# Substitutions in a minibinder against bacterial ferredoxin

Target, a bacterial ferredoxin: MTFVVQEACVKCKYGDCVDVCPVTCFFETETQLVINPDECIDCNACVPACPVDAIVSEDEATQDYIDINANFDYDDEDKRRESKDDVTHGPSWDAAKA

Starting binder: GPPPPGMIYITVIFVRDLRTGETRVFAVFLERDEREVERRIEEDVREARRLGYEPMVVVNPVEIETLLRVLRRGKWKEVLEEFERLQ

Structure prediction before any mutation:
């Protein structure tokens, strides 16, 4: 089982989940962060770390977002994120948090 | 008790700094025994609370094979050192 980044991330891309992931399996798309299901170790740490509750277990996720996370090209290593400081925030970032 | 065969418990403890909104990892560790997990959690939670935080604690079993494959690429070198300590 894996975890899935959903619509709430599209608004903001806060990136706190990146900082707590012990295996750095988050990648950045233009619109949201995504989790590589082949690298996720199911530690669950990212779920409570997200300030907008964008991440849920696969069992709780909608199929559209399961597909978005699963179908990203994870061979594109330039999109891997190891720190939230490297994440480009979404257009709604200030509205959701500031 | 022990986790399922081929697995190990990982614990991540983090705090949120309400002034800055920043999430900070307080502790990450591995243990093979639930009693050791509980002892280390109690110690770290006590210290975080002493410093004025209410920490969030996440514990889960994870596959050792997957963990080893990916740990060398991440920023969590202390998790790899924890794994080596338990060998």
């Amino acid at each position: 089982m894996t975890f899935v980044v959903q619509e709430a991330c599209v608004k903001c891309k806060y990136g706190d989940c990146v900082d707590v992931c012990p295996v750095t399996c988050f990648f950045e798309t233009e619109t949201q962060l995504v989790i590589n299901p082949d690298e996720c170790i199911d530690c669950n740490a990212c779920v409570p770390a997200c300030p907008v509750d964008a991440i849920v277990s696969e069992d709780e996720a909608t199929q559209d977002y399961i597909d978005i996370n699963a179908n990203f090209d994870y061979d594109d290593e330039d999109k891997r994120r190891e720190s939230k400081d490297d994440v480009t925030h979404g257009p709604s970032w200030d509205a959701a948090k500031a | 008790g022990p986790p399922p065969p081929g697995m190990i418990y990982i614990t991540v403890i983090f705090v949120r700094d309400l002034r800055t909104g920043e999430t900070r990892v307080f502790a990450v560790f591995l243990e093979r025994d639930e009693r050791e997990v509980e002892r280390r959690i109690e110690e770290d939670v006590r210290e975080a609370r002493r410093l004025g935080y209410e920490p969030m604690v996440v514990v889960n079993p994870v596959e050792i094979e997957t963990l080893l494959r990916v740990l060398r690429r991440g920023k969590w070198k202390e998790v790899l050192e924890e794994f080596e300590r338990l060998q």

Every structure and outcome here was a computed prediction, with nothing measured in a lab.

## Design 1: I10L and T23Y

In the starting binder, the first parent, I10 on strand 1 packed against target P22 and C43, and T23 on strand 2 against target D16. What I10L and T23Y did, basically, was reduce predicted binding. No reliable pose emerged to show which substitution was responsible, and both were dropped.

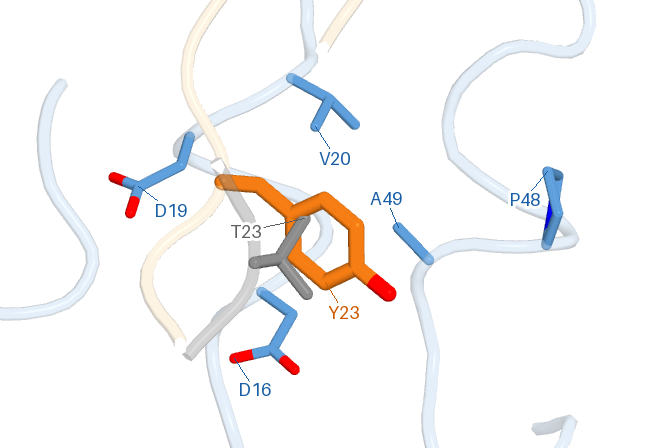
T23Y, with the old side chain in gray, the new one in orange, and target D16, D19, V20, P48 and A49 in blue. Dashes in these pictures mark polar contacts in a single prediction; the discussion ignores those that don't recur across predictions.

## Design 2: R16G, V62A and R73Q

Binder R16 (strand 1) paired with target D16 and hydrogen-bonded to the P48 and A49 backbone. V62 (strand 3) touched target I41 and C43, and R73 (helix 2) formed salt bridges with target E39 and E77. After R16G, V62A and R73Q, the binder was predicted to hold on more loosely than the parent, which stayed. Its placement was uncertain, but trimming three contacting side chains plausibly removed too much.

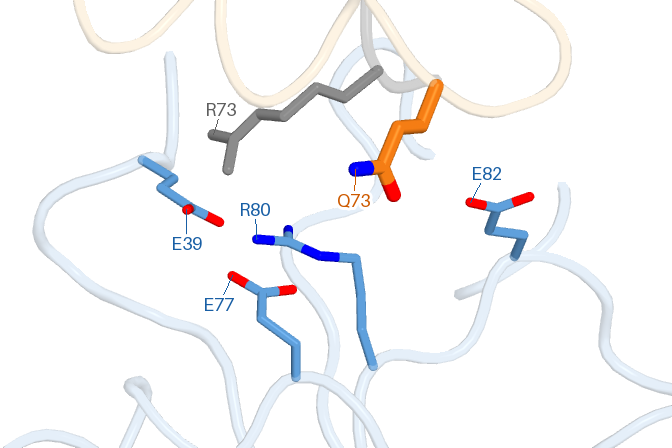
R73Q with target E39, E77, R80 and E82.

## Design 3: R73L

R73L replaced the arginine that bridged target E39 and E77 but also sat near the like-charged target R80. In a word, the prediction was neutral, and the parent stayed. Leucine made no lasting contact, suggesting that the salt bridges had brought little net gain.

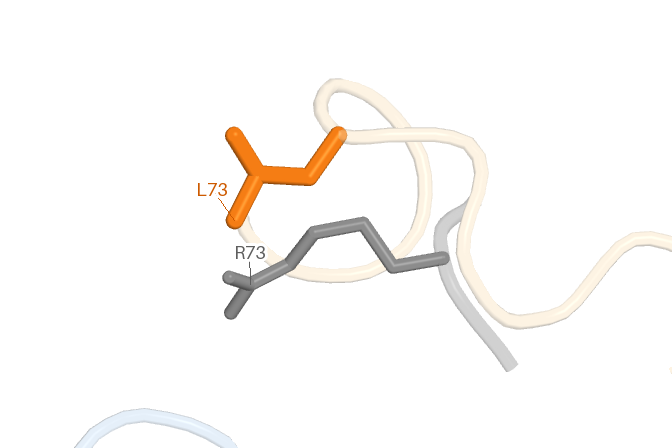
R73L, with the old binder laid onto the new pose and no target residue near enough to draw.

## Design 4: V58T and W76K

Binder V58 (strand 3) lay against target N44 and A45, and loop residue W76 against target P22. With V58T and W76K, predicted binding held, and neither was kept. Threonine retained only A45, while lysine touched target P22 and T24 and hydrogen-bonded to the C21 backbone. Gains and losses may have cancelled.

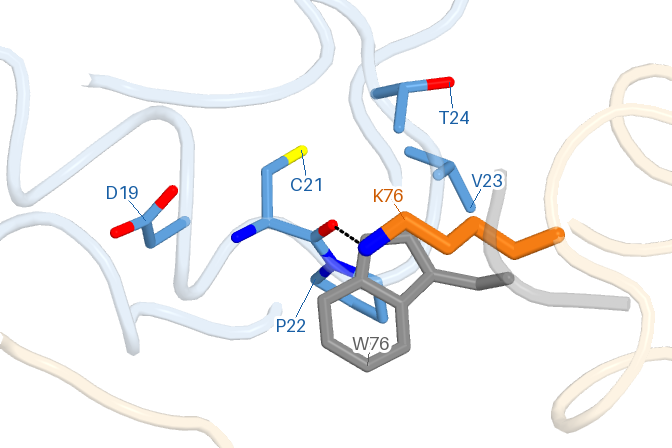
W76K with target D19 and C21 to T24, the old binder laid onto the new pose.

## Design 5: L67V

Binder L67, on helix 2, rested on target I41. On this prediction, L67V made binding no different, so the parent stood. Valine still reached I41, which probably made the shorter side chain sufficient.

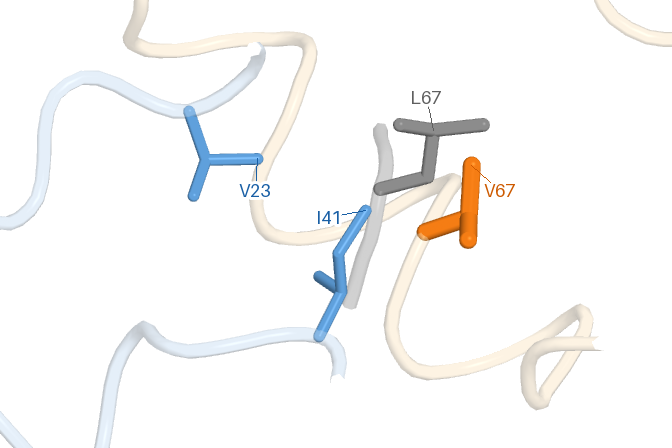
L67V with target V23 and I41.

## Design 6: F14L and F29L

Binder F14 (strand 1) covered target V20, P48 and A49, while F29 (strand 2) had no stable contact. With F14L and F29L, modelled binding persisted unchanged, and neither was carried forward. The pose shifted and L14 met target A45 instead, suggesting that this nonpolar patch allowed more than one packing arrangement.

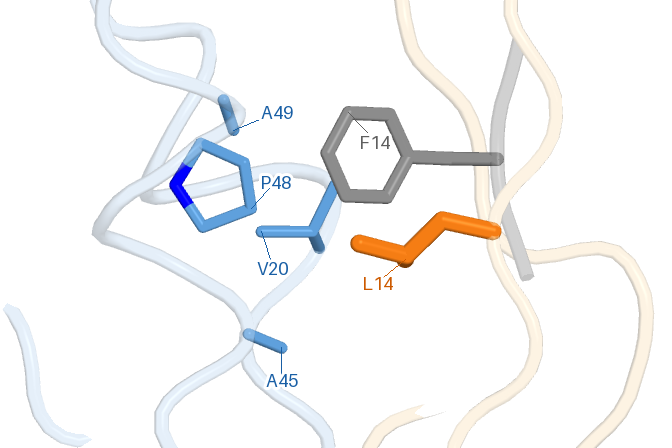
F14L with target V20, A45, P48 and A49.

## Design 7: K75Y and W76M

In the binder's loop, K75 grazed target T24 and E82, and W76 leaned on target P22. K75Y and W76M basically left predicted binding as it was, and the parent remained. Tyrosine packed against and hydrogen-bonded to target R80, and methionine kept P22. Losing binder R73's bridge to target E77 may have offset any gain.

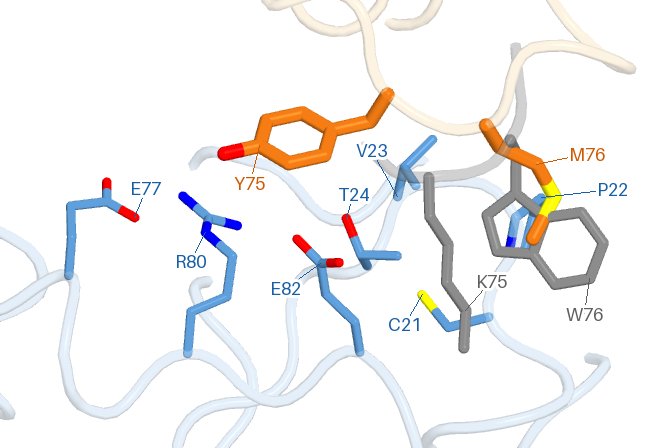
K75Y and W76M near target P22, T24, R80 and E82, the old binder laid onto the new pose.

## Design 8: R73Y and W76I

Binder R73 paired with target E39 and E77, and W76 touched target P22. After R73Y and W76I, the binder was expected to hold on about as tightly as the parent, which was retained. Tyrosine met target T24 and R80, while I76 touched target V23 and formed a backbone hydrogen bond with P22, apparently an even trade.

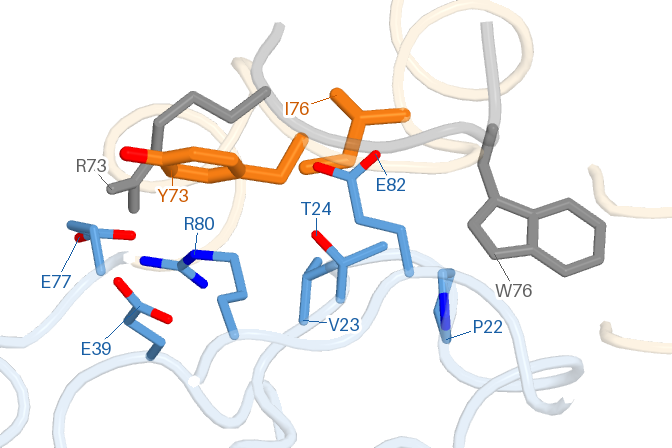
R73Y and W76I near target P22, V23, T24, E39 and R80.

## Design 9: F14Y and R73L

F14Y added a hydroxyl to the ring over target V20, P48 and A49, and R73L removed the partner of target E39 and E77. The computed verdict, in a word, was neutral, and both were set aside. Tyrosine kept V20 and A49, probably enough of the original packing, while leucine only brushed target D38 and E39.

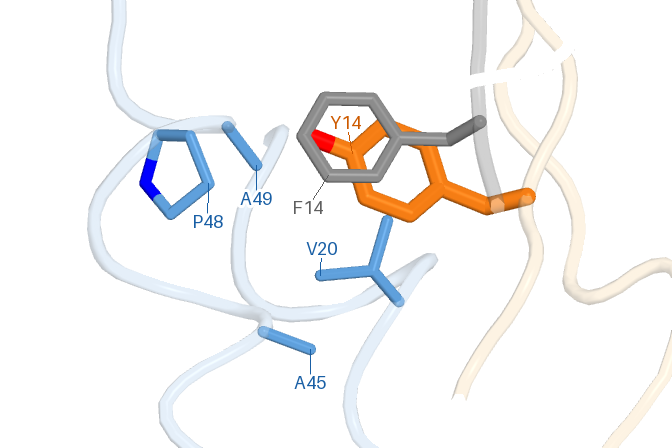
F14Y with target V20, A45, P48 and A49.

## Design 10: R73K

R73K kept the positive charge that had paired with target E39 and E77. Predicted binding held, and the parent was unchanged. Lysine bridged only E39. Since leucine had done equally well, this position seemed to demand little in this parent.

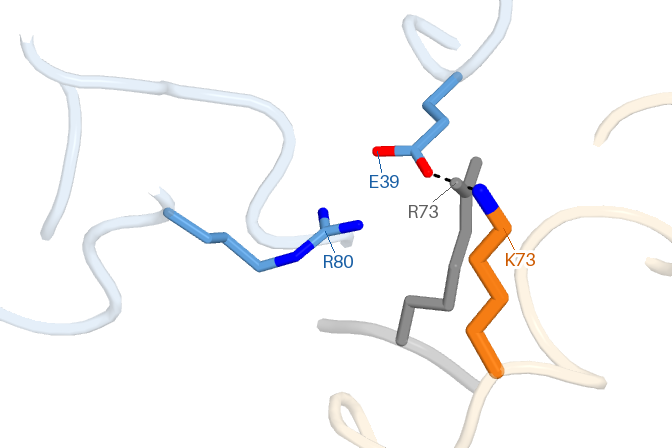
R73K with target E39 and R80, the old binder laid onto the new pose.

## Design 11: T66K and K75V

Binder T66 (helix 2) touched target I41, and K75 skimmed target T24 and E82. On this prediction, T66K and K75V made binding stronger, and the design became the parent.

K66 kept I41 and added a salt bridge to target D42, as lysine's long nonpolar stem and charged tip allow. V75 packed against target V23, and binder R73 gained hydrogen bonds to target T24 and the V23 backbone. Either substitution, or both, could have supplied the gain.

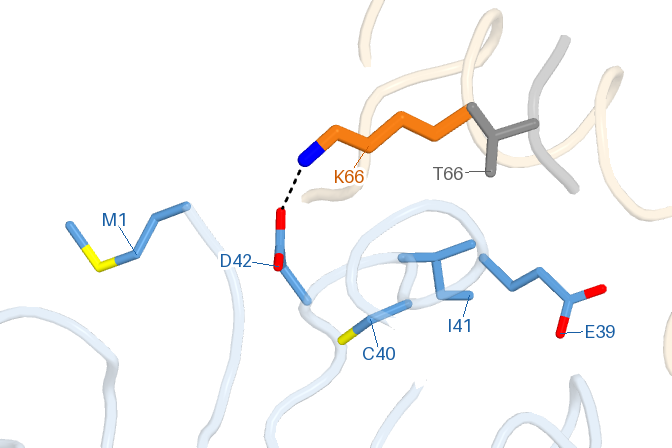
T66K with target M1, E39, C40, I41 and D42.

## Design 12: M56F, K66T and V75K

Binder M56 (strand 3) scarcely reached target P48, K66 engaged target I41 and D42, and V75 touched target V23. With M56F, K66T and V75K, predicted binding deteriorated sharply, and the parent stayed. No dependable pose was found. This was the starting sequence plus M56F, so the bulky ring may have done harm beyond undoing the previous gain.

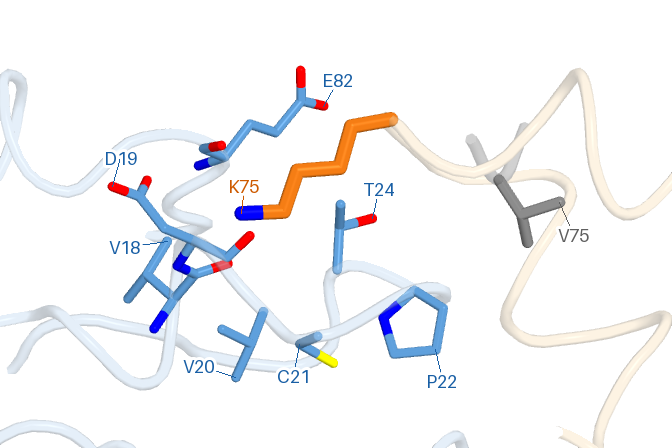
V75K near target P22, T24 and E82, the variant laid onto the earlier design's pose.

## Design 13: W76R

Binder W76 now lay along target D19 to P22, sharing a backbone hydrogen bond with P22. What W76R did was boost predicted binding, and it was carried forward.

Arginine kept that bond, packed against target P22 and T24, and hydrogen-bonded to the target backbone at V18, C21 and E82. Its guanidinium group can reach several carbonyl oxygens at once. That may explain why lysine, methionine and isoleucine had shown no benefit, although each came with another substitution in an earlier parent.

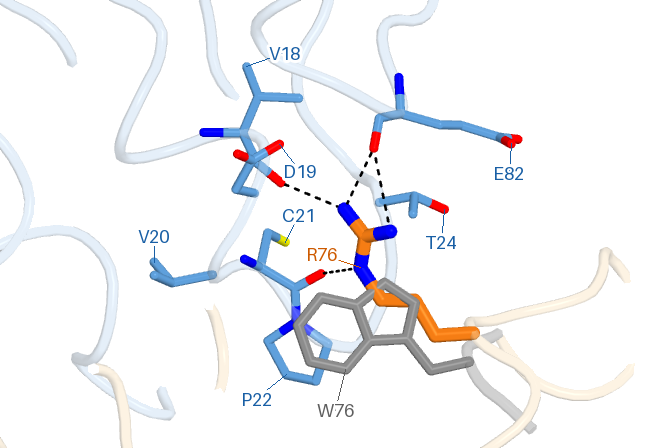
W76R with target V18 to P22, T24 and E82.

## Design 14: F14N and K66L

Binder F14 sat on target V20, P48 and A49, and K66 on target I41 and D42. After F14N and K66L, the modelled hold was looser than the parent's, and both were discarded. Asparagine kept only V20, and leucine only I41. A polar group on a nonpolar patch and the missing salt bridge were both plausible causes.

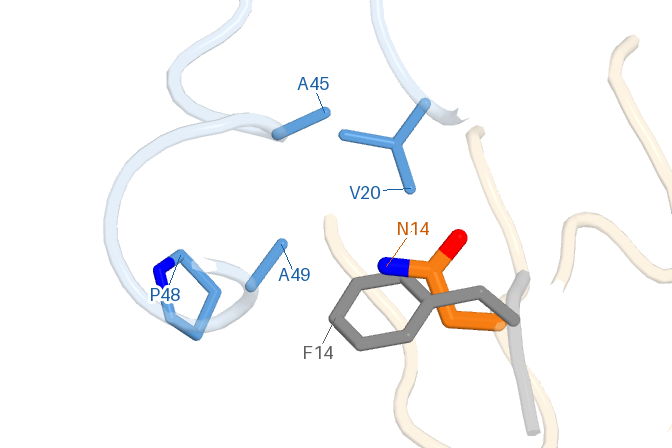
F14N with target V20, A45, P48 and A49.

## Design 15: L67V

L67V was tried again in a parent where the leucine only lightly touched target I41. In a word, the predicted effect was neutral, and leucine stayed. Valine packed against I41, but that contact apparently added little.

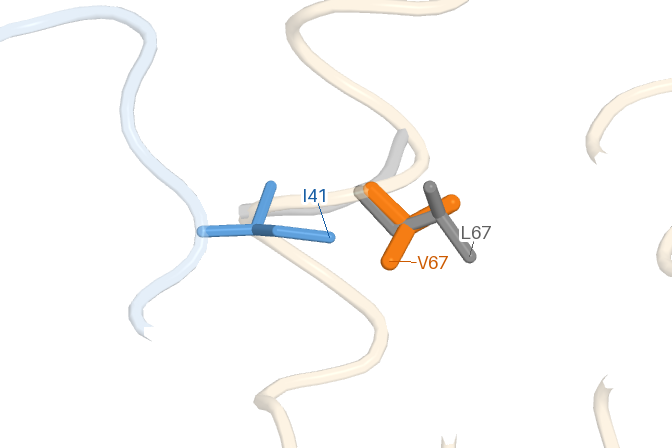
L67V with target I41.

## Design 16: T23S and R73K

Binder T23 touched target D16. R73 bridged target E39, lay against R80, and hydrogen-bonded to T24 and the V23 backbone. With T23S and R73K, predicted binding worsened, and the parent was kept.

S23 still contacted D16. Lysine kept E39 but lost both hydrogen bonds, and binder R76 lost its backbone bond to target P22. Arginine may have mattered more here than in design 10, which preceded its new bonds, though T23S could have contributed.

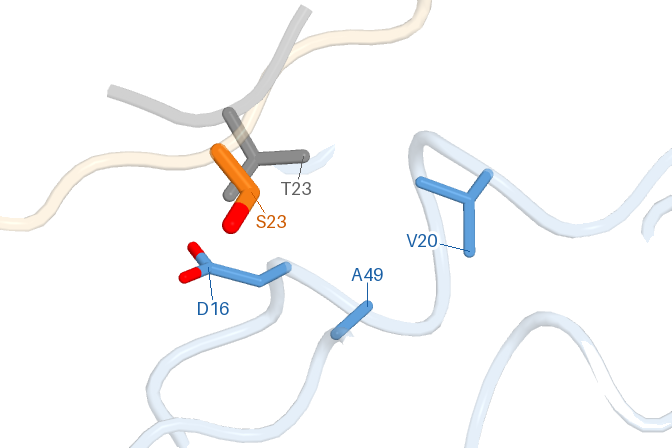
T23S with target D16, V20 and A49.

## Design 17: V12W, V62I and V70E

Binder V12 (strand 1) touched target A45, V62 touched target I41 and C43, and V70 (helix 2) touched target V23 and E39. On this prediction, V12W, V62I and V70E made binding far weaker, and none was kept.

Tryptophan spread across target V20, P22 and A45, isoleucine kept only C43, and glutamate sat beside the negatively charged E39. Binder I10 and V75 also lost packing. Crowding and charge repulsion were likely contributors but could not be separated.

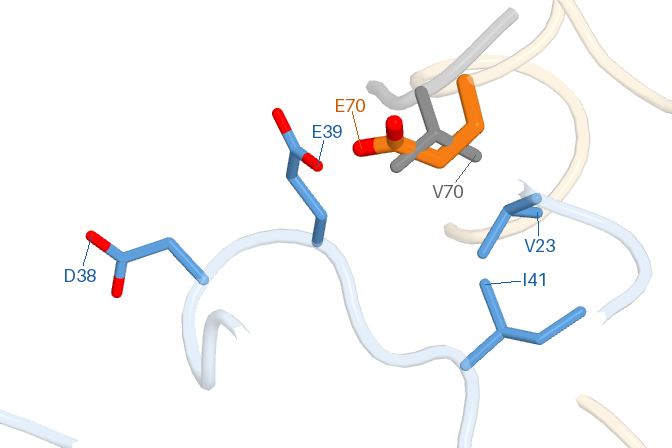
V70E with target V23, D38, E39 and I41.

## Design 18: P3A, F14I and V25M

Binder P3, in a loop, had no lasting contact. F14 covered target V20, P48 and A49, and V25 (strand 2) also met V20. With P3A, F14I and V25M, computed binding improved, giving a new parent.

I14 packed against target V20 and A45, M25 stayed on V20, and A3 made no stable contact. A better fit around V20 was plausible, but the contacts did not single out a cause.

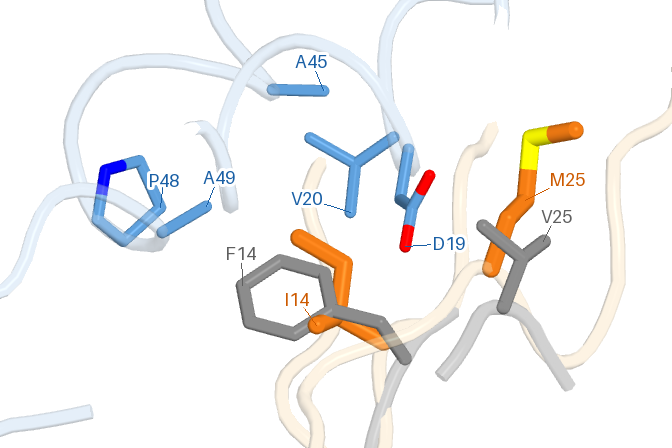
F14I and V25M with target D19, V20, A45, P48 and A49.

## Design 19: V59T and R76W

Binder V59 (strand 3) had no regular target contact, while R76 hydrogen-bonded to the target backbone at V18, C21 and E82. What V59T and R76W did was greatly reduce predicted binding, so the parent stayed. Tryptophan retained target C21 and P22 but lost V18, E82 and T24. That probably drove the drop, in line with design 13, although T59, still without steady contact, could have acted indirectly.

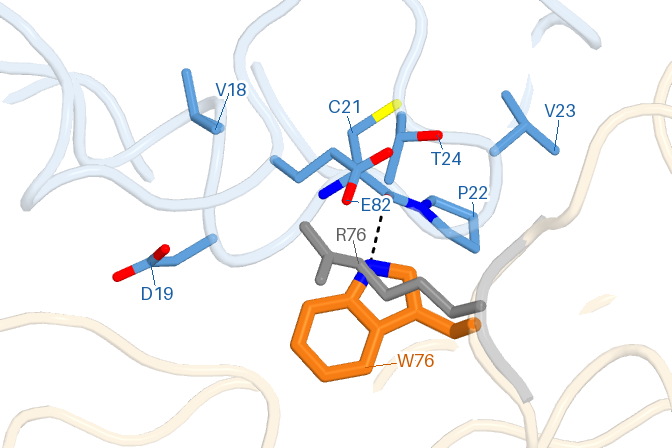
R76W with target V18, D19, C21 to T24 and E82.

## What the target wants

Design 18 was the best overall. It carried P3A, F14I, V25M, T66K, K75V and W76R, and was predicted to bind far better than the start.

Final binder: GPAPPGMIYITVIIVRDLRTGETRMFAVFLERDEREVERRIEEDVREARRLGYEPMVVVNPVEIEKLLRVLRRGVRKEVLEEFERLQ

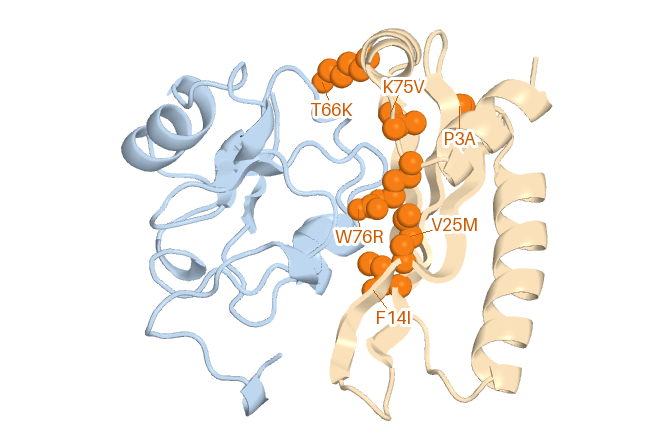
The final complex, with the target pale blue, the binder pale orange, and side chains that differ from the start as orange spheres.

The predictions favored a nonpolar sheet face, with binder I10, V12, I14, M25, V58 and V62 covering target V20, P22, I41, C43 and A45. Beside it, they most clearly favored arginine at binder position 76, hydrogen-bonding to the target backbone. Lysine at 66, reaching target D42, and valine at 75, on target V23, were favored as a pair. Binder position 67 accepted leucine or valine, while 73 was permissive at first and possibly preferred arginine later.

The predictions disfavored designs with a small polar residue at binder position 14, added aromatic bulk at 12, 23 or 56, or an acid at 70 facing target E39. Each came alongside other substitutions, so these cautions were less certain than the preference for R76.